Tuning a minibinder against an HxlR family regulator

The target is a DNA-binding HxlR family transcriptional regulator from Catenuloplanes.

Target sequence: MPGVSQKMLTRTLRQLEVDGLAHRRVEPTSPPAVHYSLTALGDTLVAPLRELKRWAETHMSTIGTTR

Starting minibinder: EGTYEPTFVVEYKDNEKAKEVAKSRIKEFIDFAKIIFPDASFKVEERTENGKKVFVIYIEVKAKNKKLSRRLLKLLALMAIVFSGGEITVPQ

Structure prediction before any mutation:
Amino acid sequence: MPGVSQKMLTRTLRQLEVDGLAHRRVEPTSPPAVHYSLTALGDTLVAPLRELKRWAETHMSTIGTTR
Amino acid sequence: EGTYEPTFVVEYKDNEKAKEVAKSRIKEFIDFAKIIFPDASFKVEERTENGKKVFVIYIEVKAKNKKLSRRLLKLLALMAIVFSGGEITVPQ
């Protein structure tokens, strides 16, 4: 199967909107553009995600090399 | 053939500082996403669409697990928003 499609990402982003984590905004261009940003609740995930990234960068490359 | 649709788009203001910031943020996303999805590949193209400067991101993830799943796609979507400066655009 080729890549992650727009339909798959859109369905996922709509779920994030339902969960209260993302805000959906439609720009009335031709064709319309749909923008997704974080709600106040979603924004609370920024710091945890950045810490996870830091951990992964430090540990996953090390773990993958048996050192 | 090579007619993959873009997965998402990141708009940046038409100046070199904003372009560098956007590029750096996209690199942050890709580096992290490759750790989480080691079989994923990513392509980034610079375009001007309707007078707007954008980076276009393509993601290919080979599904090796039939339950690669809303949960993992949620994580991918959150990472895209967080590491793209807080907003992404989905074309069409």

All structures and outcomes here come from computation, not from experiment.

Imagine a variant that differs from the starting binder only by E5R. How would its affinity compare? It is predicted to be higher. In this binder loop, glutamate only grazes target Q6, whereas the arginine residue makes a backbone hydrogen bond to target S5. Binder T7 gains another to target Q6, and contacts shift elsewhere, so the benefit may come from how the chains settle together. This variant becomes the template, the design on which further changes are made.

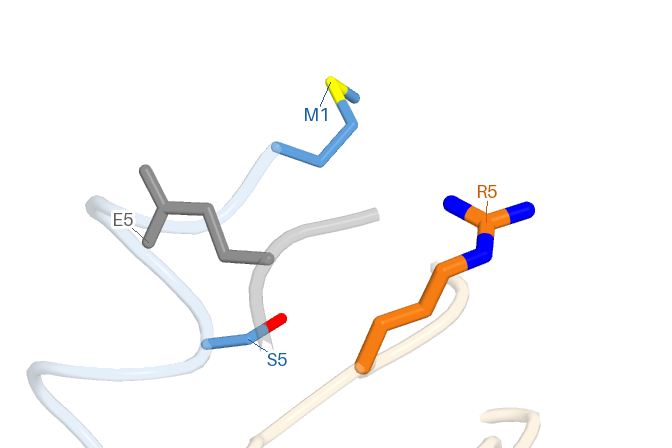
E5R, with the old side chain in gray, the new one in orange, and target M1 and S5 in blue. These views use one predicted model apiece and draw its polar contacts as dashes; only those that persist from model to model count as bonds in the text.

Would E28D with I35V be a gain or a loss for binding? Neither, by prediction, so the template stays. In the binder's first helix, D28 rests against target K53, which E28 only brushed. The smaller V35 keeps target A56 and M60 but no longer reaches E57. The two trims may be harmless, or may cancel out.

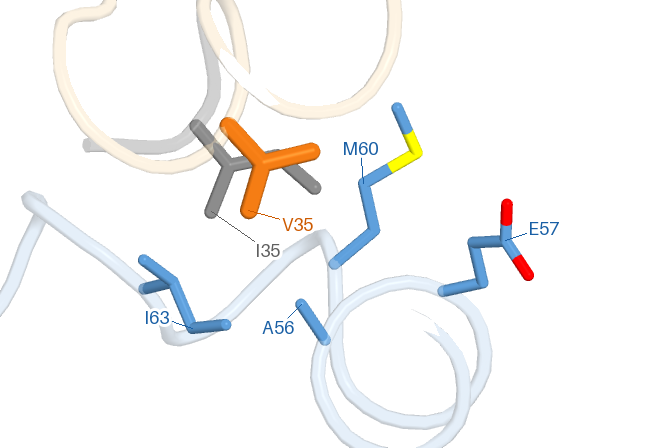
I35V beside target A56, E57 and M60.

Is the combination of Y4Q, T7K and I81Q positive, negative or null for affinity? Strongly negative, the prediction says. Q4 gives up the tyrosine's contact with target M8, while K7 keeps the backbone bond to target Q6. In the binder's second helix, Q81 hydrogen-bonds to the backbone of target Y36 but brings a polar amide beside the greasy L38. Poorer hydrophobic contact is a plausible cause, though no single change can be blamed.

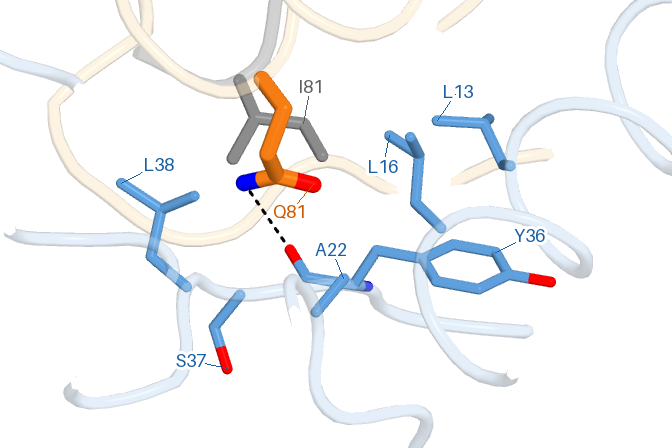
I81Q among target L13, Y36, S37 and L38.

How would a variant carrying I81M and E87N compare with the template? Its predicted affinity is far lower. M81 keeps the isoleucine's neighbors and also reaches target A22. In a binder loop, however, neutral N87 loses the glutamate's salt bridge to target R25 and its close fit against H35 and S37. That loss could matter, as could the cost of holding a flexible methionine still.

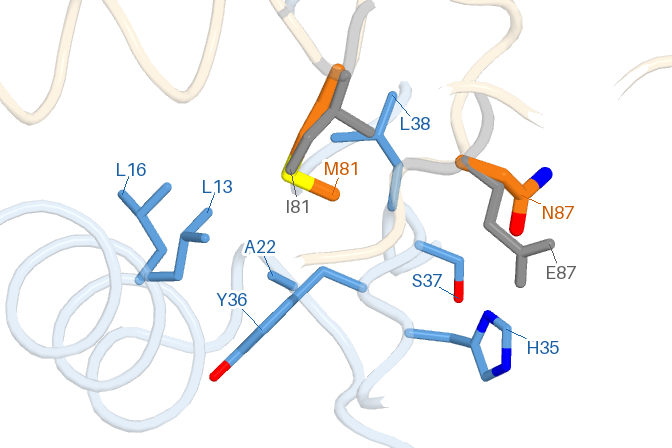
I81M and E87N with target A22, H35, Y36, S37 and L38.

Would binding gain or lose from D39G and K52R? A gain is predicted, and both join the template. The contacts do not explain it: binder loop position 39 has no stable partner before or after, and strand position 52 forms a salt bridge with target E27 either way.

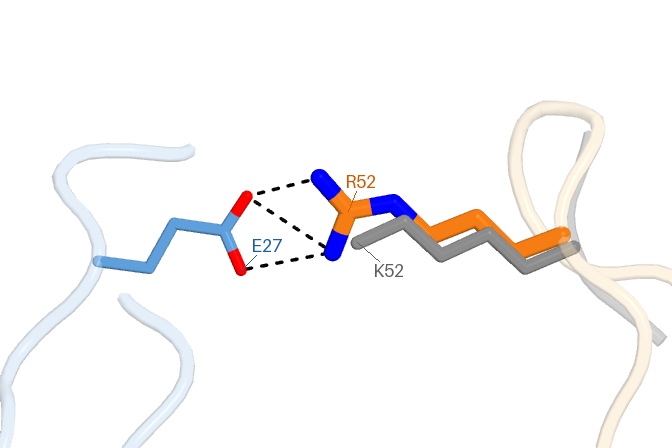
K52R next to target E27.

Does T3V rate as positive, negative or null? Most likely null in the model, and it is not kept. Threonine and valine are similar in size, and from the binder's first strand each only skims target S5, so the hydroxyl probably has little to do here.

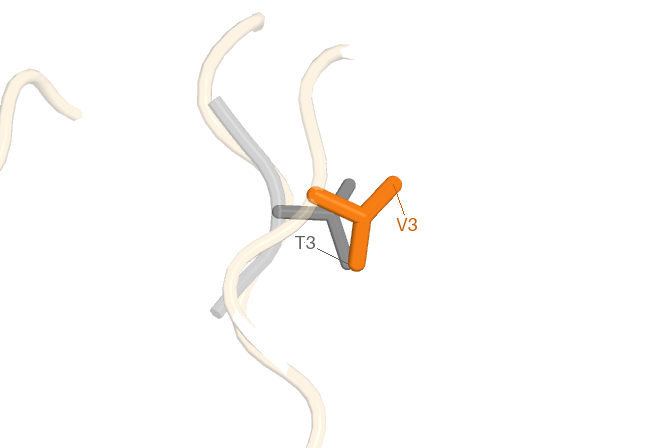
T3V, with no target residue near enough to be drawn.

Suppose the only change is I81L. What happens to affinity? It is predicted to fall. Leucine keeps target S37 and L38 and adds L13 and Y36, but binder Y4 loses touch with target S5, and binder K74 with target L16. Moving the side chain's branch point may alter how this template sits. A residue can gain neighbors without improving the whole interface.

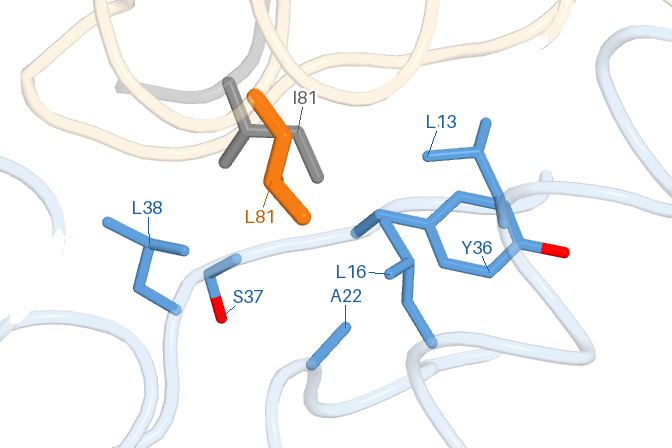
I81L among target L13, Y36, S37 and L38.

Is R52K with V82F a gain or a loss? A large predicted loss. The restored lysine still pairs with target E27. On the second helix, V82 fits against target L38, V46 and L49, while phenylalanine trades V46 for L45, and distant binder Y4 loses target S5 and M8. The ring may be too bulky, though the reversal at position 52 could contribute.

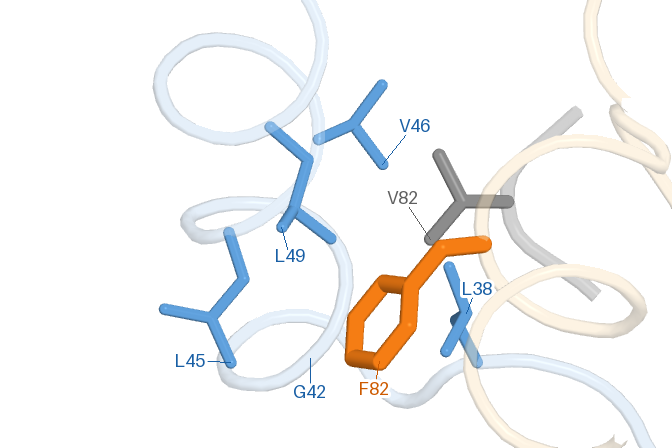
V82F against target L38, L45, V46 and L49.

How should F32Q with I81W be rated? As strongly negative for predicted affinity. In the template, binder F32 lies against target L52 and K53, and binder I81 against target S37 and L38. The variant cannot be placed reliably on the target, so its contacts are unknown. Making one hydrophobic contact polar while enlarging another could spoil both.

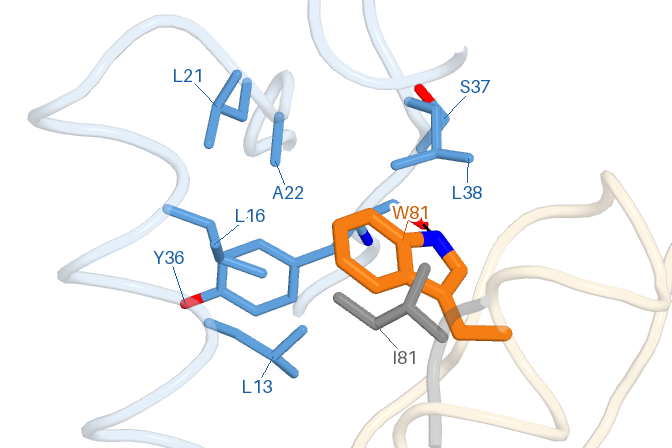
I81W with target L13, Y36, S37 and L38.

Picture the template with K74N and V90W. Would it bind more or less tightly? Far less tightly, by prediction, and again the bound arrangement is uncertain. Binder K74 had formed a salt bridge with target D19 while lying along T12, Q15 and L16, a job that short, neutral asparagine is ill suited to. Binder V90 had nestled against target L9 and Y36, its backbone bonded to V34, and tryptophan may not fit there.

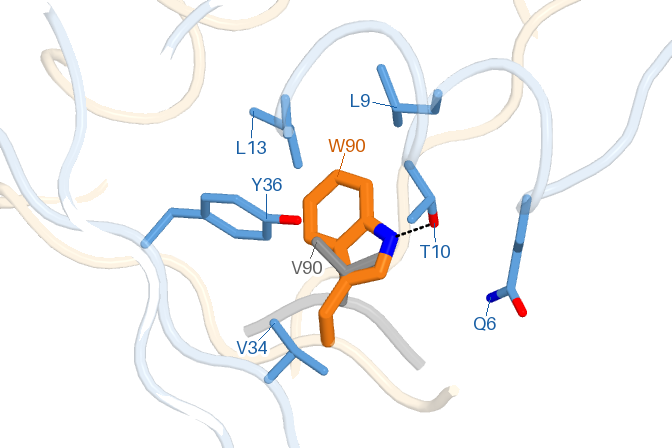
V90W with target L9, L13, V34 and Y36.

Would R70E help or hurt binding? It is predicted to hurt. R70, on the binder's second helix, has no lasting target contact, while glutamate forms a salt bridge with target R11. That looks favorable, so the contacts leave the result unexplained.

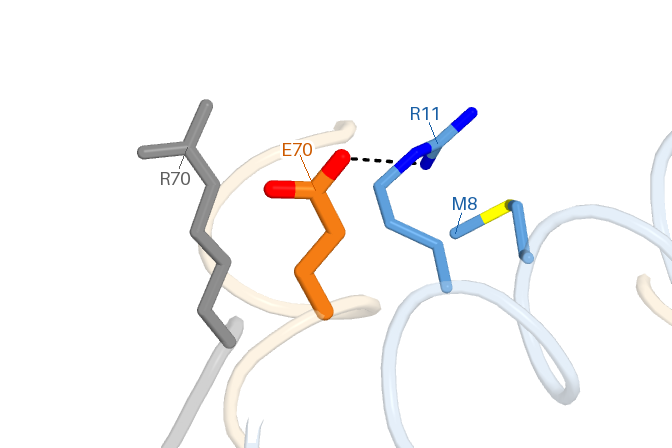
R70E near target M8 and R11.

Are E28D, S69A and I81L together positive, negative or null? Positive, in the prediction, and all three enter the template. D28 keeps the salt bridge to target R50 and adds one to K53. A69 meets target M8, where serine had no steady partner, and binder K66 and R70 now touch that methionine too. L81 again adds target L13 and Y36.

I81L alone was unfavorable, and E28D made no clear difference alongside I35V. It is tempting to credit S69A, since alanine suits both a helix and a nonpolar neighbor, but no variant isolates it, and the changes may depend on one another.

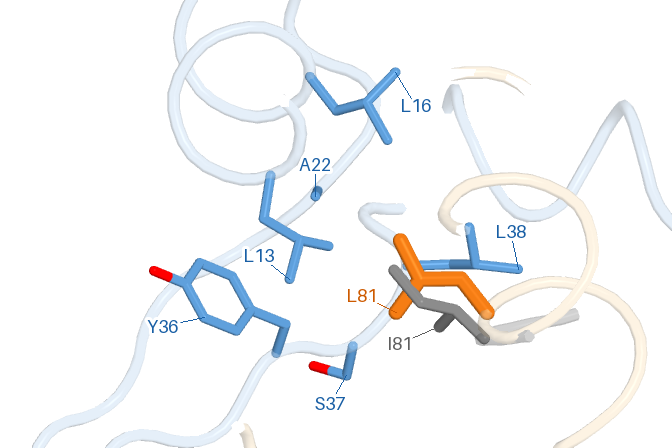
I81L surrounded by target L13, L16, A22, Y36, S37 and L38.

How would affinity compare if this template carried L81M and T89V? It is expected to be lower. Methionine again extends to target A22. On the binder's last strand, V89 still touches target H35 but lacks the hydroxyl that hydrogen-bonded to it. New hydrogen bonds from binder G86 to target L38 and from binder E87 to target H35 apparently do not compensate, and either change could be responsible.

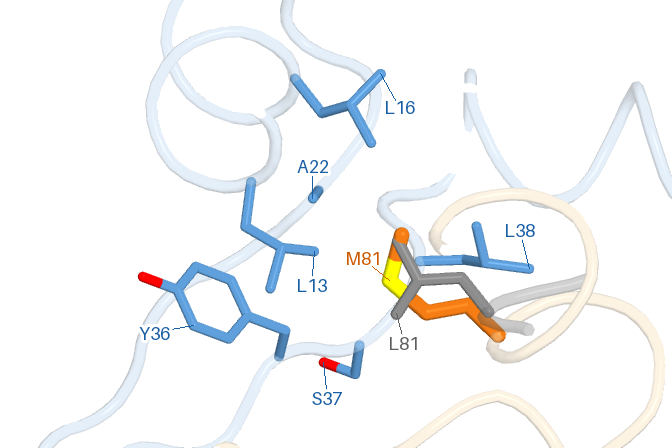
L81M among target L13, A22, Y36, S37 and L38.

Would L81W by itself be a gain or a loss? The model gives a large loss. Leucine sits among target L13, Y36, S37 and L38, but with tryptophan no dependable complex emerges. This time the change is isolated, and the likeliest reading is that the double ring overfills the pocket.

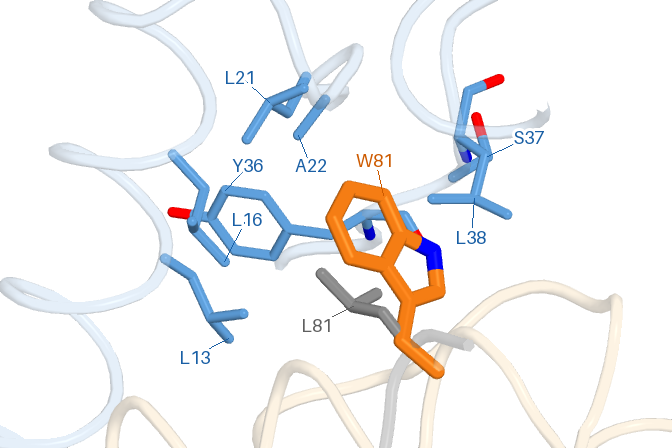
L81W with target L13, Y36, S37 and L38.

Where do F32L, L78Y and Q92K land: positive, negative or null? Strongly negative, as computed. L32 keeps target K53 but swaps L52 for L49. Y78 retains target L16 and L45, reaches L38 and hydrogen-bonds to the backbone of G42, while binder position 92 stays peripheral. Meanwhile target R50 loses both its salt bridge with binder D28 and its contact with binder F83. Resizing these hydrophobic side chains may displace the helices that carry them.

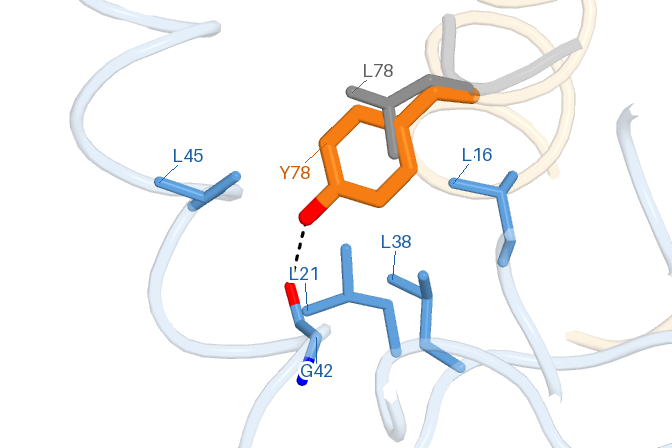
L78Y near target L16, L38, G42 and L45.

Imagine changing only D28Y. How would affinity compare? Lower than the template's, by prediction. Tyrosine lies against target R50 and K53 but cannot replace the aspartate's salt bridges, and binder F83 loses contact with both. This basic patch seems to prefer a negative charge to an aromatic ring.

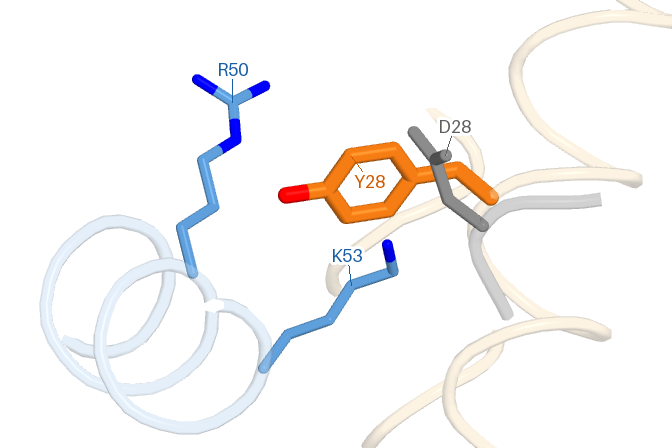
D28Y beside target R50 and K53.

The best design overall carries E5R, E28D, D39G, K52R, S69A and I81L. It is predicted to bind far better than the starting binder, with a confidently modelled interface.

Final sequence: EGTYRPTFVVEYKDNEKAKEVAKSRIKDFIDFAKIIFPGASFKVEERTENGRKVFVIYIEVKAKNKKLARRLLKLLALMALVFSGGEITVPQ

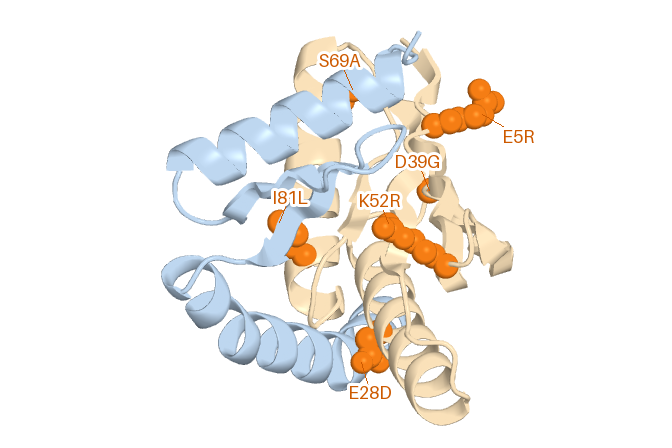
The final complex, with the target in pale blue, the binder in pale orange and the changed side chains as orange spheres.

So what does this target want from a binder? The predictions favor a helix with moderately sized aliphatic side chains, L78, L81 and V82, against the hydrophobic surface formed by target L13, L16, L38, L45, V46 and L49. Binder position 81 takes isoleucine or leucine, depending on the accompanying changes. Binder F32 extends the nonpolar contact, and I88 and V90 pair their backbones with target Y36 and V34.

Around this core, the predictions favor an acid at binder position 28, facing target R50 and K53, and arginine over glutamate at binder position 5. The best design also pairs binder R52, K74 and E87 with target E27, D19 and R25, respectively, and sets binder T89 against target H35 and binder A69 against target M8, though these positions were only changed in combinations.

The predictions argue directly against tryptophan at binder position 81, tyrosine at 28 and glutamate at 70. More tentatively, they discourage aromatic rings at 78, 82 and 90, glutamine or methionine at 81, and replacing F32. A new hydrogen bond or salt bridge is not enough to justify a change, since several variants gain one and are still predicted to bind less well.